Our target is a galectin from Bovidae, a member of a protein family best known for binding sugars; the sequence may be one domain of it. The binder is a nanobody, whose three loops (CDR1, CDR2 and CDR3) do the gripping. Every structure and every verdict on binding here is computed; none has been measured.

Target sequence: MGIIKSPPRARPVPFTGMIEGGLQDGHKITVMGRVLSTGESRFSVNFQMDHTDHEIAFHFNPRFEEGRYVVCNTKQLGKWGPEERKMQMPFQKGSLFEICFEVESSAFKVMVNKNIFLYYVHRVPFYQLNAISVKGGVHLSYISFQI

Starting nanobody: QVQLVESGGGLVQAGDSLRLSCAASGRTSSTLLIAWFRQAPGKEREFVAAILLKHDQTYYADSVRGRFTISKDNAKNTVNLRMNSLKSEDTAIYYCAALRPRYGGNPFYAEEYDYWGQGTQVTVSS

Computed backbone of the complex, before any changes:
């Protein structure tokens, strides 16, 4: 039985929220927001253990620098692993977005604005992940959880 | 179990192209990823390319990006590596490897892979 949580109000960034009961197979996590028009040229959504950024299972990191791409990676014991880069940018500065992260047994399925964007094969067990964080150049409207 | 057999290796000149094939047999329906690794003399196996079979999502080492293409052929049940613009540093034994579904494991690390072929030699002369 999954836990459905909705944010009660706009959330300041950087934001860290707890995933009650940990991440489970079949969870769908929806992040709604807007990319800021100015300021930081990157944002990230992170599935992690606790409030520390020492253990990040899935770092999802759009970068609006020259080239405009999305980086995915895992941080273990404070060290980043090899990057996965996708040279497509489904986000636009100033625009609203919806990201849906669906937990599958072998990978995260990531949809952006209702289109499949990428799959991220789990590098660490997802059942230990109890927090989601959002950082960088976005306004965060809400995060919801669904089974 | 899964059995993997590589083919297509050989001796070529720099600038040439080659196509390697990885034929998979046995209980292949649950394979998550098929990857190519390579090993030059005196070096450890290094990641070359991988394909997420269900979704056709591909991965490449920086050293081969833009020159190599991994693809699958469902009719022949093979995973192919087309290697263009070959260089002498591409000389190695190329191995096909298969990863079963699991909760974790880094697909870029050879020790994570469950099944391996015997390898096919690629030699690029100048």
């Amino acid at each position: 039985m999954g836990i459905i949580k909705s944010p009660p109000r706009a959330r300041p960034v950087p934001f860290t929220g707890m995933i009650e009961g940990g991440l489970q197979d079949g969870h769908k996590i929806t992040v709604m927001g807007r990319v800021l028009s100015t300021g930081e040229s990157r944002f990230s959504v992170n599935f992690q253990m606790d409030h520390t950024d020492h253990e990040i299972a899935f770092h999802f990191n759009p970068r609006f620098e020259e080239g405009r791409y999305v980086v995915c990676n895992t941080k273990q014991l404070g060290k980043w692993g090899p990057e996965e880069r996708k040279m497509q940018m489904p986000f636009q500065k100033g625009s609203l977005f919806e990201i849906c992260f669906e937990v599958e047994s072998s990978a995260f399925k990531v949809m952006v604005n209702k289109n499949i964007f990428l799959y991220y094969v789990h590098r660490v067990p997802f059942y230990q992940l109890n927090a989601i964080s959002v950082k960088g150049g976005v306004h965060l409207s809400y995060i919801s959880f669904q089974i | 179990q899964v059995q993997l057999v590589e083919s297509g290796g050989g001796l070529v000149q720099a600038g040439d192209s080659l196509r390697l094939s990885c034929a998979a047999s046995g209980r292949t329906s649950s394979t998550l990823l098929i990857a190519w690794f390579r090993q030059a003399p005196g070096k450890e196996r290094e990641f070359v390319a991988a394909i997420l079979l269900k979704h056709d999502q591909t991965y490449y080492a920086d050293s081969v990006r833009g020159r190599f293409t991994i693809s699958k052929d469902n009719a022949k049940n093979t995973v192919n590596l087309r290697m263009n613009s070959l260089k002498s540093e591409d000389t190695a034994i190329y191995y096909c490897a298969a990863l079963r579904p699991r909760y974790g494991g880094n697909p870029f690390y050879a020790e994570e892979y469950d099944y391996w072929g015997q390898g096919t030699q690629v030699t690029v002369s100048s």

Residues are numbered sequentially along each chain. In the starting model, CDR1 places L32 against the target's S106 and V121. CDR2 gathers around the target's Y119: L52 and H55 pack on it, H55 also hydrogen-bonds to it, and Q57 packs there while its side chain hydrogen-bonds to Y119's backbone. Y59 packs on the target's E84. CDR3 covers the rest: Y103 on F126, N106 on R123, F108 on P82 and E84, and Y109 on P82, with a backbone-to-backbone hydrogen bond between G105 and R123.

This design is our first baseline. Each mutant is compared with the current baseline and replaces it only if it is predicted to bind better. Try to answer each question before reading on.

## F108V

F108, in CDR3, packs its aromatic ring on the target's P82 and E84. Tell me whether swapping it for valine affects how the binder binds the target.

Prediction: It seems to: binding weakens, and by a large margin. V108 makes no steady contact with the target, and G105 loses its backbone hydrogen bond to R123, although H55 gains one to E104 and Y103 now packs on H122. Valine is probably too small to replace the ring. The baseline stays.

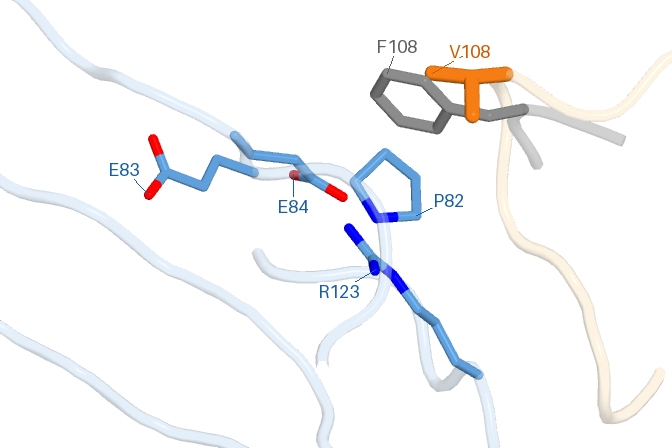
F108V in close-up, with the old side chain gray, the new one orange and the target's P82, E83, E84 and R123 blue. Here and below, any dashes link polar atoms that lie close in one sampled model; only those that persist from model to model count as bonds in the text.

## L52V

L52, in CDR2, packs on the target's Y119. Does trimming it to valine cost us anything in binding to the target?

Prediction: Yes, much of the binding is lost. V52 only grazes the target's V121, and H55 no longer hydrogen-bonds to Y119. The shorter side chain likely offers too little greasy surface to cover Y119. The baseline is unchanged.

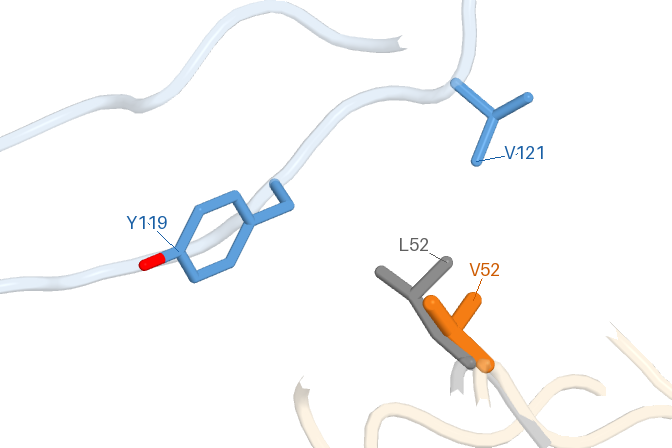
L52V beside the target's Y119 and V121.

## L52P and P107Q

Here L52 becomes proline, and P107, a CDR3 residue that only brushes the target's R123, becomes glutamine. I'd be much obliged if you could tell me whether this pair improves the affinity of the binder for the target.

Prediction: No, affinity drops sharply. Neither new residue is placed reliably in the model, so there are no new contacts to interpret. Proline, like valine, is smaller than leucine, which may again leave Y119 poorly covered, but the pair cannot be separated. The baseline stays.

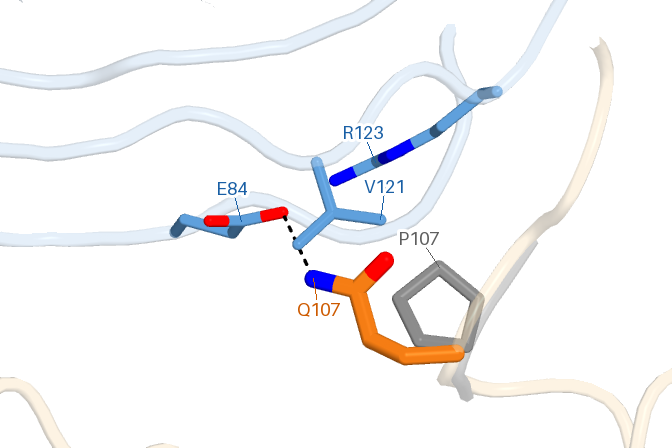
P107Q, with the target's E84, V121 and R123.

## L32G, R102T, N106H and P107R

This mutant changes CDR1 and CDR3 together. L32 packs on the target's S106 and V121, N106 packs on R123, R102 skims S105 and S106, and P107 brushes R123. Tell me whether the four mutations affect how the binder binds the target.

Prediction: They seem to: binding weakens greatly, despite many new contacts. T102 packs on Y127 and shares a backbone hydrogen bond with S105. H106 packs on P82 and R123 and hydrogen-bonds to R123. R107 forms a salt bridge with E84, while K54 and H55 reach E104 and L33 packs on V121. On the other side, G32 merely grazes S106, and Q57, Y59 and Y103 lose their contacts. R107 also lies close to the target's R123, and that repulsion of like charges may be one cost among several. The baseline stays.

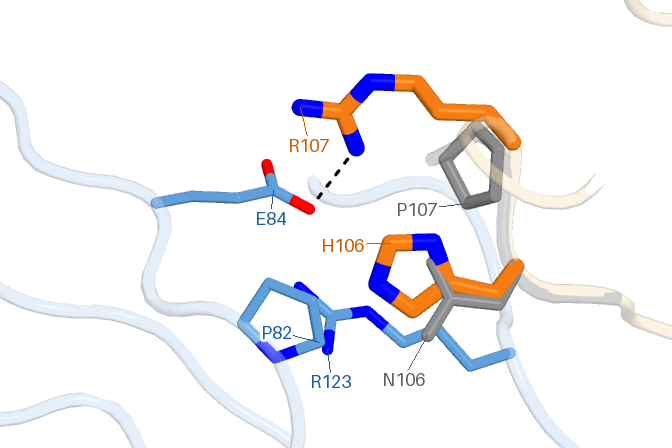
N106H and P107R near the target's P82, E84 and R123.

## L32Y and F108Y

Both positions now receive tyrosine. L32 packs on the target's S106 and V121, and F108 on P82 and E84. Does this pair cost us anything in binding to the target?

Prediction: Yes, a great deal of binding is lost. Yet Y32 keeps both of its partners, while Y108 keeps its own, adds packing on R123 and hydrogen-bonds to E84. Y59 gains a hydrogen bond to Y119's backbone and P107 packs on V121; only G105's backbone hydrogen bond to R123 disappears. The contacts do not explain so large a drop. The baseline holds its place.

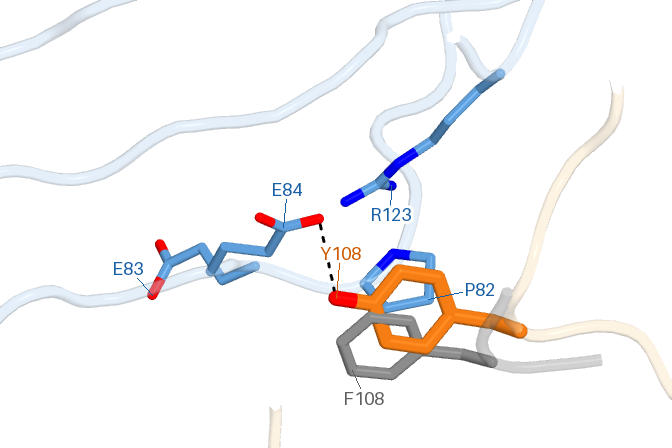
F108Y with the target's P82, E83, E84 and R123.

## Y103I

Y103, in CDR3, packs on the target's F126. I'd be much obliged if you could tell me whether isoleucine here improves the affinity of this binder for the target.

Prediction: No, affinity drops, plainly though not drastically. I103 leaves F126 and packs on P125 and Y127 instead. A greasy side chain has found greasy neighbors, so the contacts alone do not account for the loss. The baseline stays.

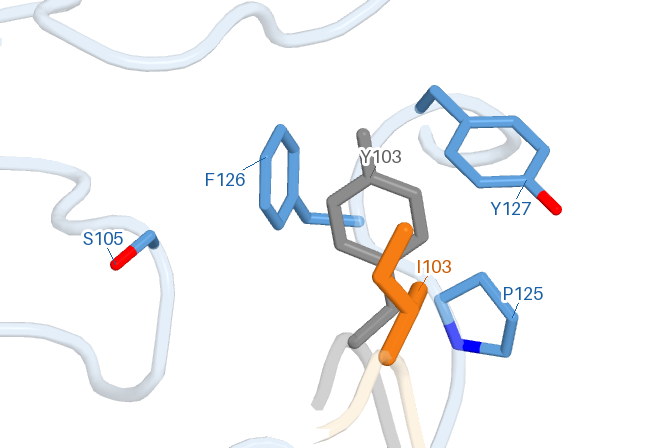
Y103I among the target's S105, P125, F126 and Y127.

## L32R, P101S, Y103H and F108L

L32 packs on the target's S106 and V121, Y103 on F126, and F108 on P82 and E84; P101, in CDR3, just grazes S106. Tell me whether changing all four affects how the binder binds the target.

Prediction: It seems to: binding weakens severely. The model places none of the four new side chains reliably. Putting a charged arginine where a greasy leucine sat is a plausible cost, though the other three mutations may share the blame. The baseline is kept.

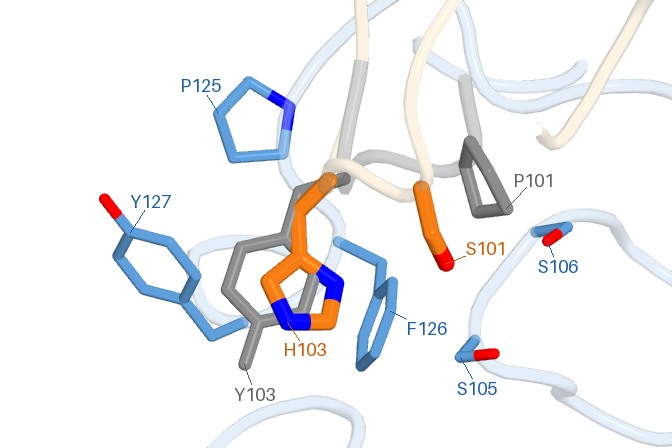
Y103H and P101S near the target's S105, S106, P125, F126 and Y127.

## Y103K and E112D

Y103 still packs on the target's F126. E112, also in CDR3, has no steady contact with the target. Does this pair cost us anything in binding to the target?

Prediction: No, it gains binding, by a plain margin. Oddly, K103 only skims H122 and P125, D112 touches nothing steadily, and G105 loses its backbone hydrogen bond to R123. The contacts do not explain the gain, and the two mutations cannot be told apart. Both carry forward in the new baseline.

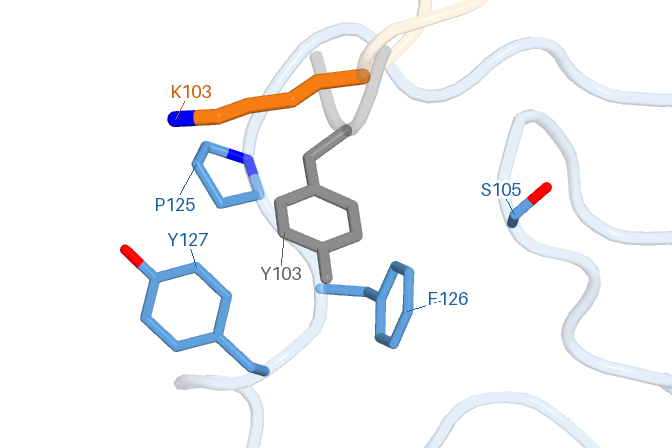
Y103K near the target's S105, P125, F126 and Y127.

## G105A

In the new baseline, G105's backbone hydrogen-bonds with the backbone of the target's H122. I'd be much obliged if you could tell me whether adding alanine's methyl group improves the affinity of this binder for the target.

Prediction: No, affinity is steady. A105 keeps the same hydrogen bond, which makes sense because the backbone forms it, not the side chain. With nothing gained, the mutation is not carried forward.

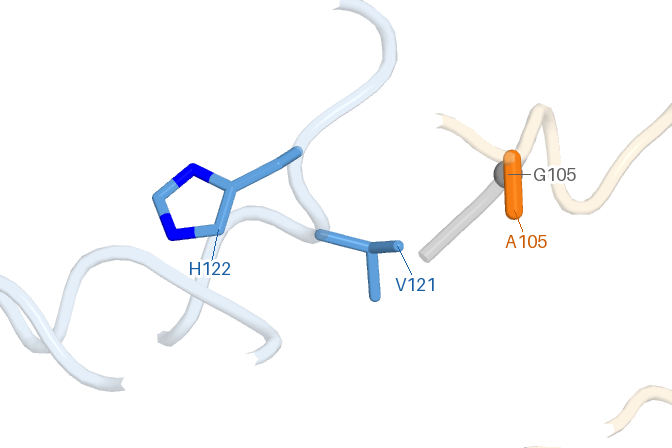
G105A beside the target's V121 and H122.

## G104A

G104, the CDR3 neighbor of G105, lightly touches the target's S106, V121 and H122. Tell me whether alanine here affects how the binder binds the target.

Prediction: It seems to: binding improves, by a plain margin. A104 now packs on R123, V124 and P125. The likely reason is simple: the added methyl group gives glycine's bare position some nonpolar surface to pack with. G104A joins the baseline.

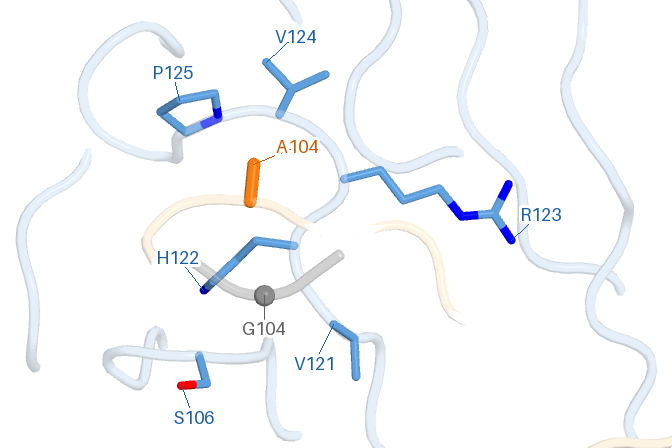
G104A with the target's S106, V121, H122, R123, V124 and P125.

## T31I, R100L, R102K and G105A

T31, in CDR1, and R100, in CDR3, have no steady contact with the target. R102 skims S105 and S106, and G105 holds its backbone hydrogen bond to H122. Does this set of four cost us anything in binding to the target?

Prediction: No, it gains binding, again plainly. Still, I31 and L100 touch nothing steadily, K102 only grazes S105, and A105 keeps the hydrogen bond to H122. The contacts do not explain the improvement. G105A made no difference alone in an earlier baseline, but that does not show which mutation helps here. All four carry forward.

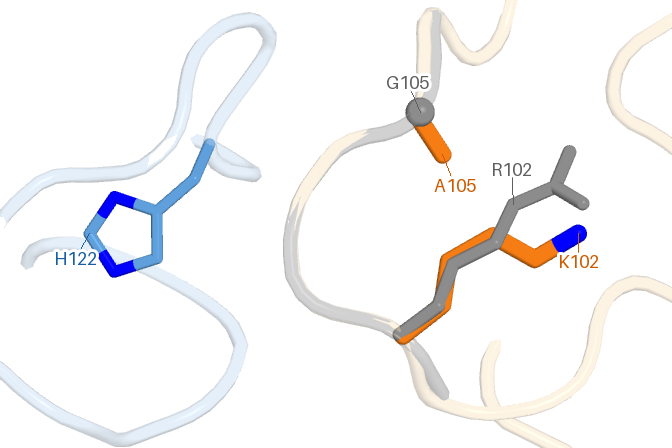
G105A and R102K near the target's H122.

## L32D, H55D, P101G and P107I

In the current baseline, L32 packs on the target's S106, H55 packs on and hydrogen-bonds to Y119, P101 grazes S106, and P107 packs on V121. I'd be much obliged if you could tell me whether these four mutations improve the affinity of this binder for the target.

Prediction: No, affinity drops steeply. None of the new side chains is placed reliably. Aspartate at position 32 swaps a greasy side chain for a charged one, a likely cost, but the set hides each mutation's share. The baseline stays.

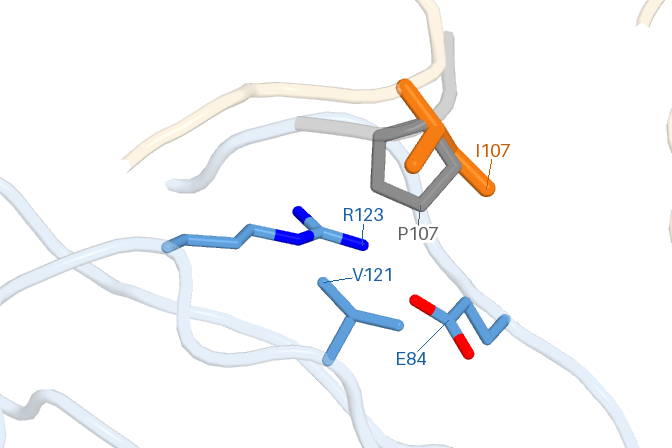
P107I, laid onto the earlier design's pose, near the target's E84, V121 and R123.

## H55F and A104G

H55 packs on and hydrogen-bonds to the target's Y119, while A104 packs on R123, V124 and P125. Tell me whether changing both affects how the binder binds the target.

Prediction: It seems to: binding weakens, by a plain margin. F55 still packs on Y119 but has no hydrogen bond to it. G104 only skims H122, R123 and V124. L32 gains V121 as P107 loses it. Losing alanine's methyl group probably contributes, though H55F may too. The baseline stays.

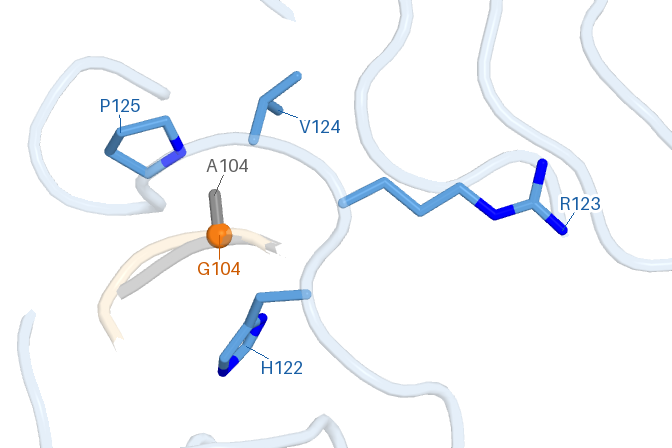
A104G near the target's H122, R123, V124 and P125.

## Y59R, P101T, N106L and F108Y

Y59 packs on the target's E84, P101 grazes S106, N106 packs on R123, and F108 packs on P82 and E84. Does this set cost us anything in binding to the target?

Prediction: Yes, binding falls heavily. R59 keeps E84 and adds a salt bridge, Y108 keeps both partners, T101 still grazes S106, and Q57 gains L118. But L106 hardly meets R123, and A104 loses P125. Greasy leucine probably suits a charged arginine less well than polar asparagine does, though this is only one of four mutations. The baseline stays.

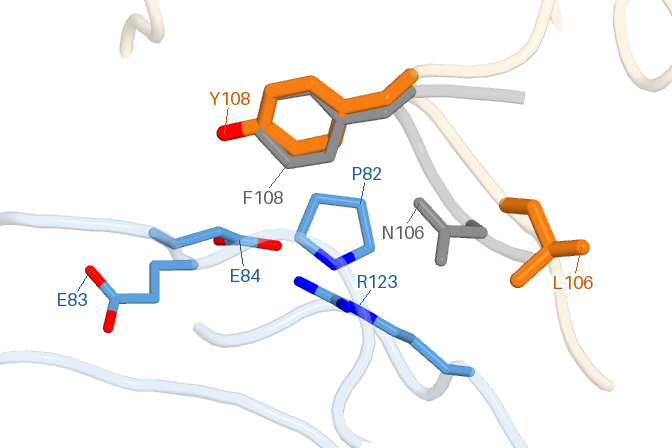
F108Y and N106L with the target's P82, E83, E84 and R123.

## A104G and A105G

Both alanines return to glycine. A104 packs on the target's R123, V124 and P125; A105 hydrogen-bonds to H122 through its backbone. I'd be much obliged if you could tell me whether this improves the affinity of this binder for the target.

Prediction: No, affinity drops plainly. G105 keeps its hydrogen bond, but G104 only brushes H122, R123 and V124. H55 loses its hydrogen bond to Y119, and P107 its packing on V121. The missing methyl group at 104 is the likelier culprit, though the pair is not separated. The baseline stays.

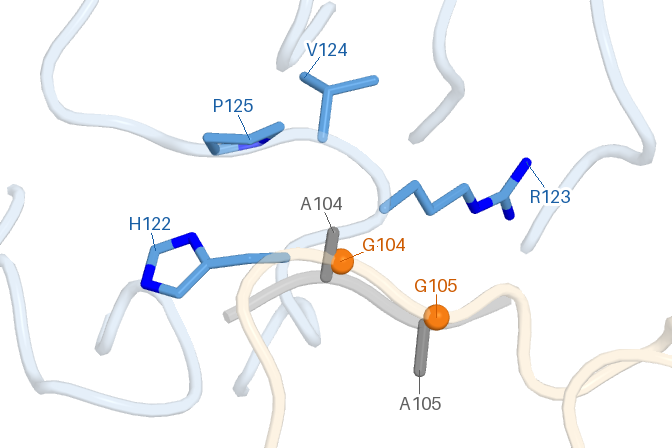
A104G and A105G near the target's H122, R123, V124 and P125.

## The final design

The best design overall is therefore the baseline that took in T31I, R100L, R102K and G105A, on top of Y103K, E112D and G104A. It is predicted to bind far better than the starting nanobody.

Final nanobody: QVQLVESGGGLVQAGDSLRLSCAASGRTSSILLIAWFRQAPGKEREFVAAILLKHDQTYYADSVRGRFTISKDNAKNTVNLRMNSLKSEDTAIYYCAALLPKKAANPFYAEDYDYWGQGTQVTVSS

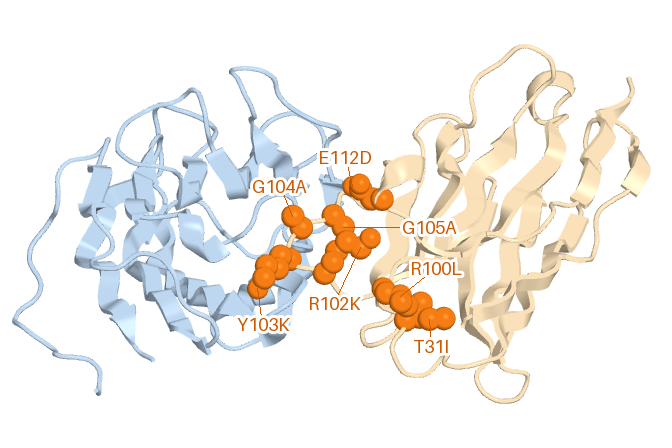
The whole final complex, with the target pale blue, the binder pale orange and the side chains that differ from the start shown as orange spheres.

## What this target wants from a binder

The predictions favor a greasy side chain of leucine's size at 52, over the target's Y119; valine alone was costly. They favor phenylalanine at 108, against P82 and E84. Valine alone failed there, and leucine and tyrosine appeared only in losing sets.

At 104, a small nonpolar alanine is favored over glycine, to pack on R123, V124 and P125. At 105, the backbone hydrogen bond to H122 matters more than the choice between glycine and alanine, which looked neutral when tested alone.

Other lessons are less certain. Every set that replaced L32 lost badly, so leucine looks safest there, and charge looks risky. H55, which can both pack on and hydrogen-bond to Y119, is best kept, as are Y59 near E84, N106 near R123 and P107 near V121, though their replacements were never tested alone. Q57 and Y109 hold steady contacts but were never changed.

Position 103 warns against trusting contacts too far: isoleucine packed well and lost, while lysine, paired with E112D, touched little and gained. Avoid trimming the side chains that cover Y119 and P82, and do not assume that an added salt bridge or hydrogen bond will pay for what is lost elsewhere.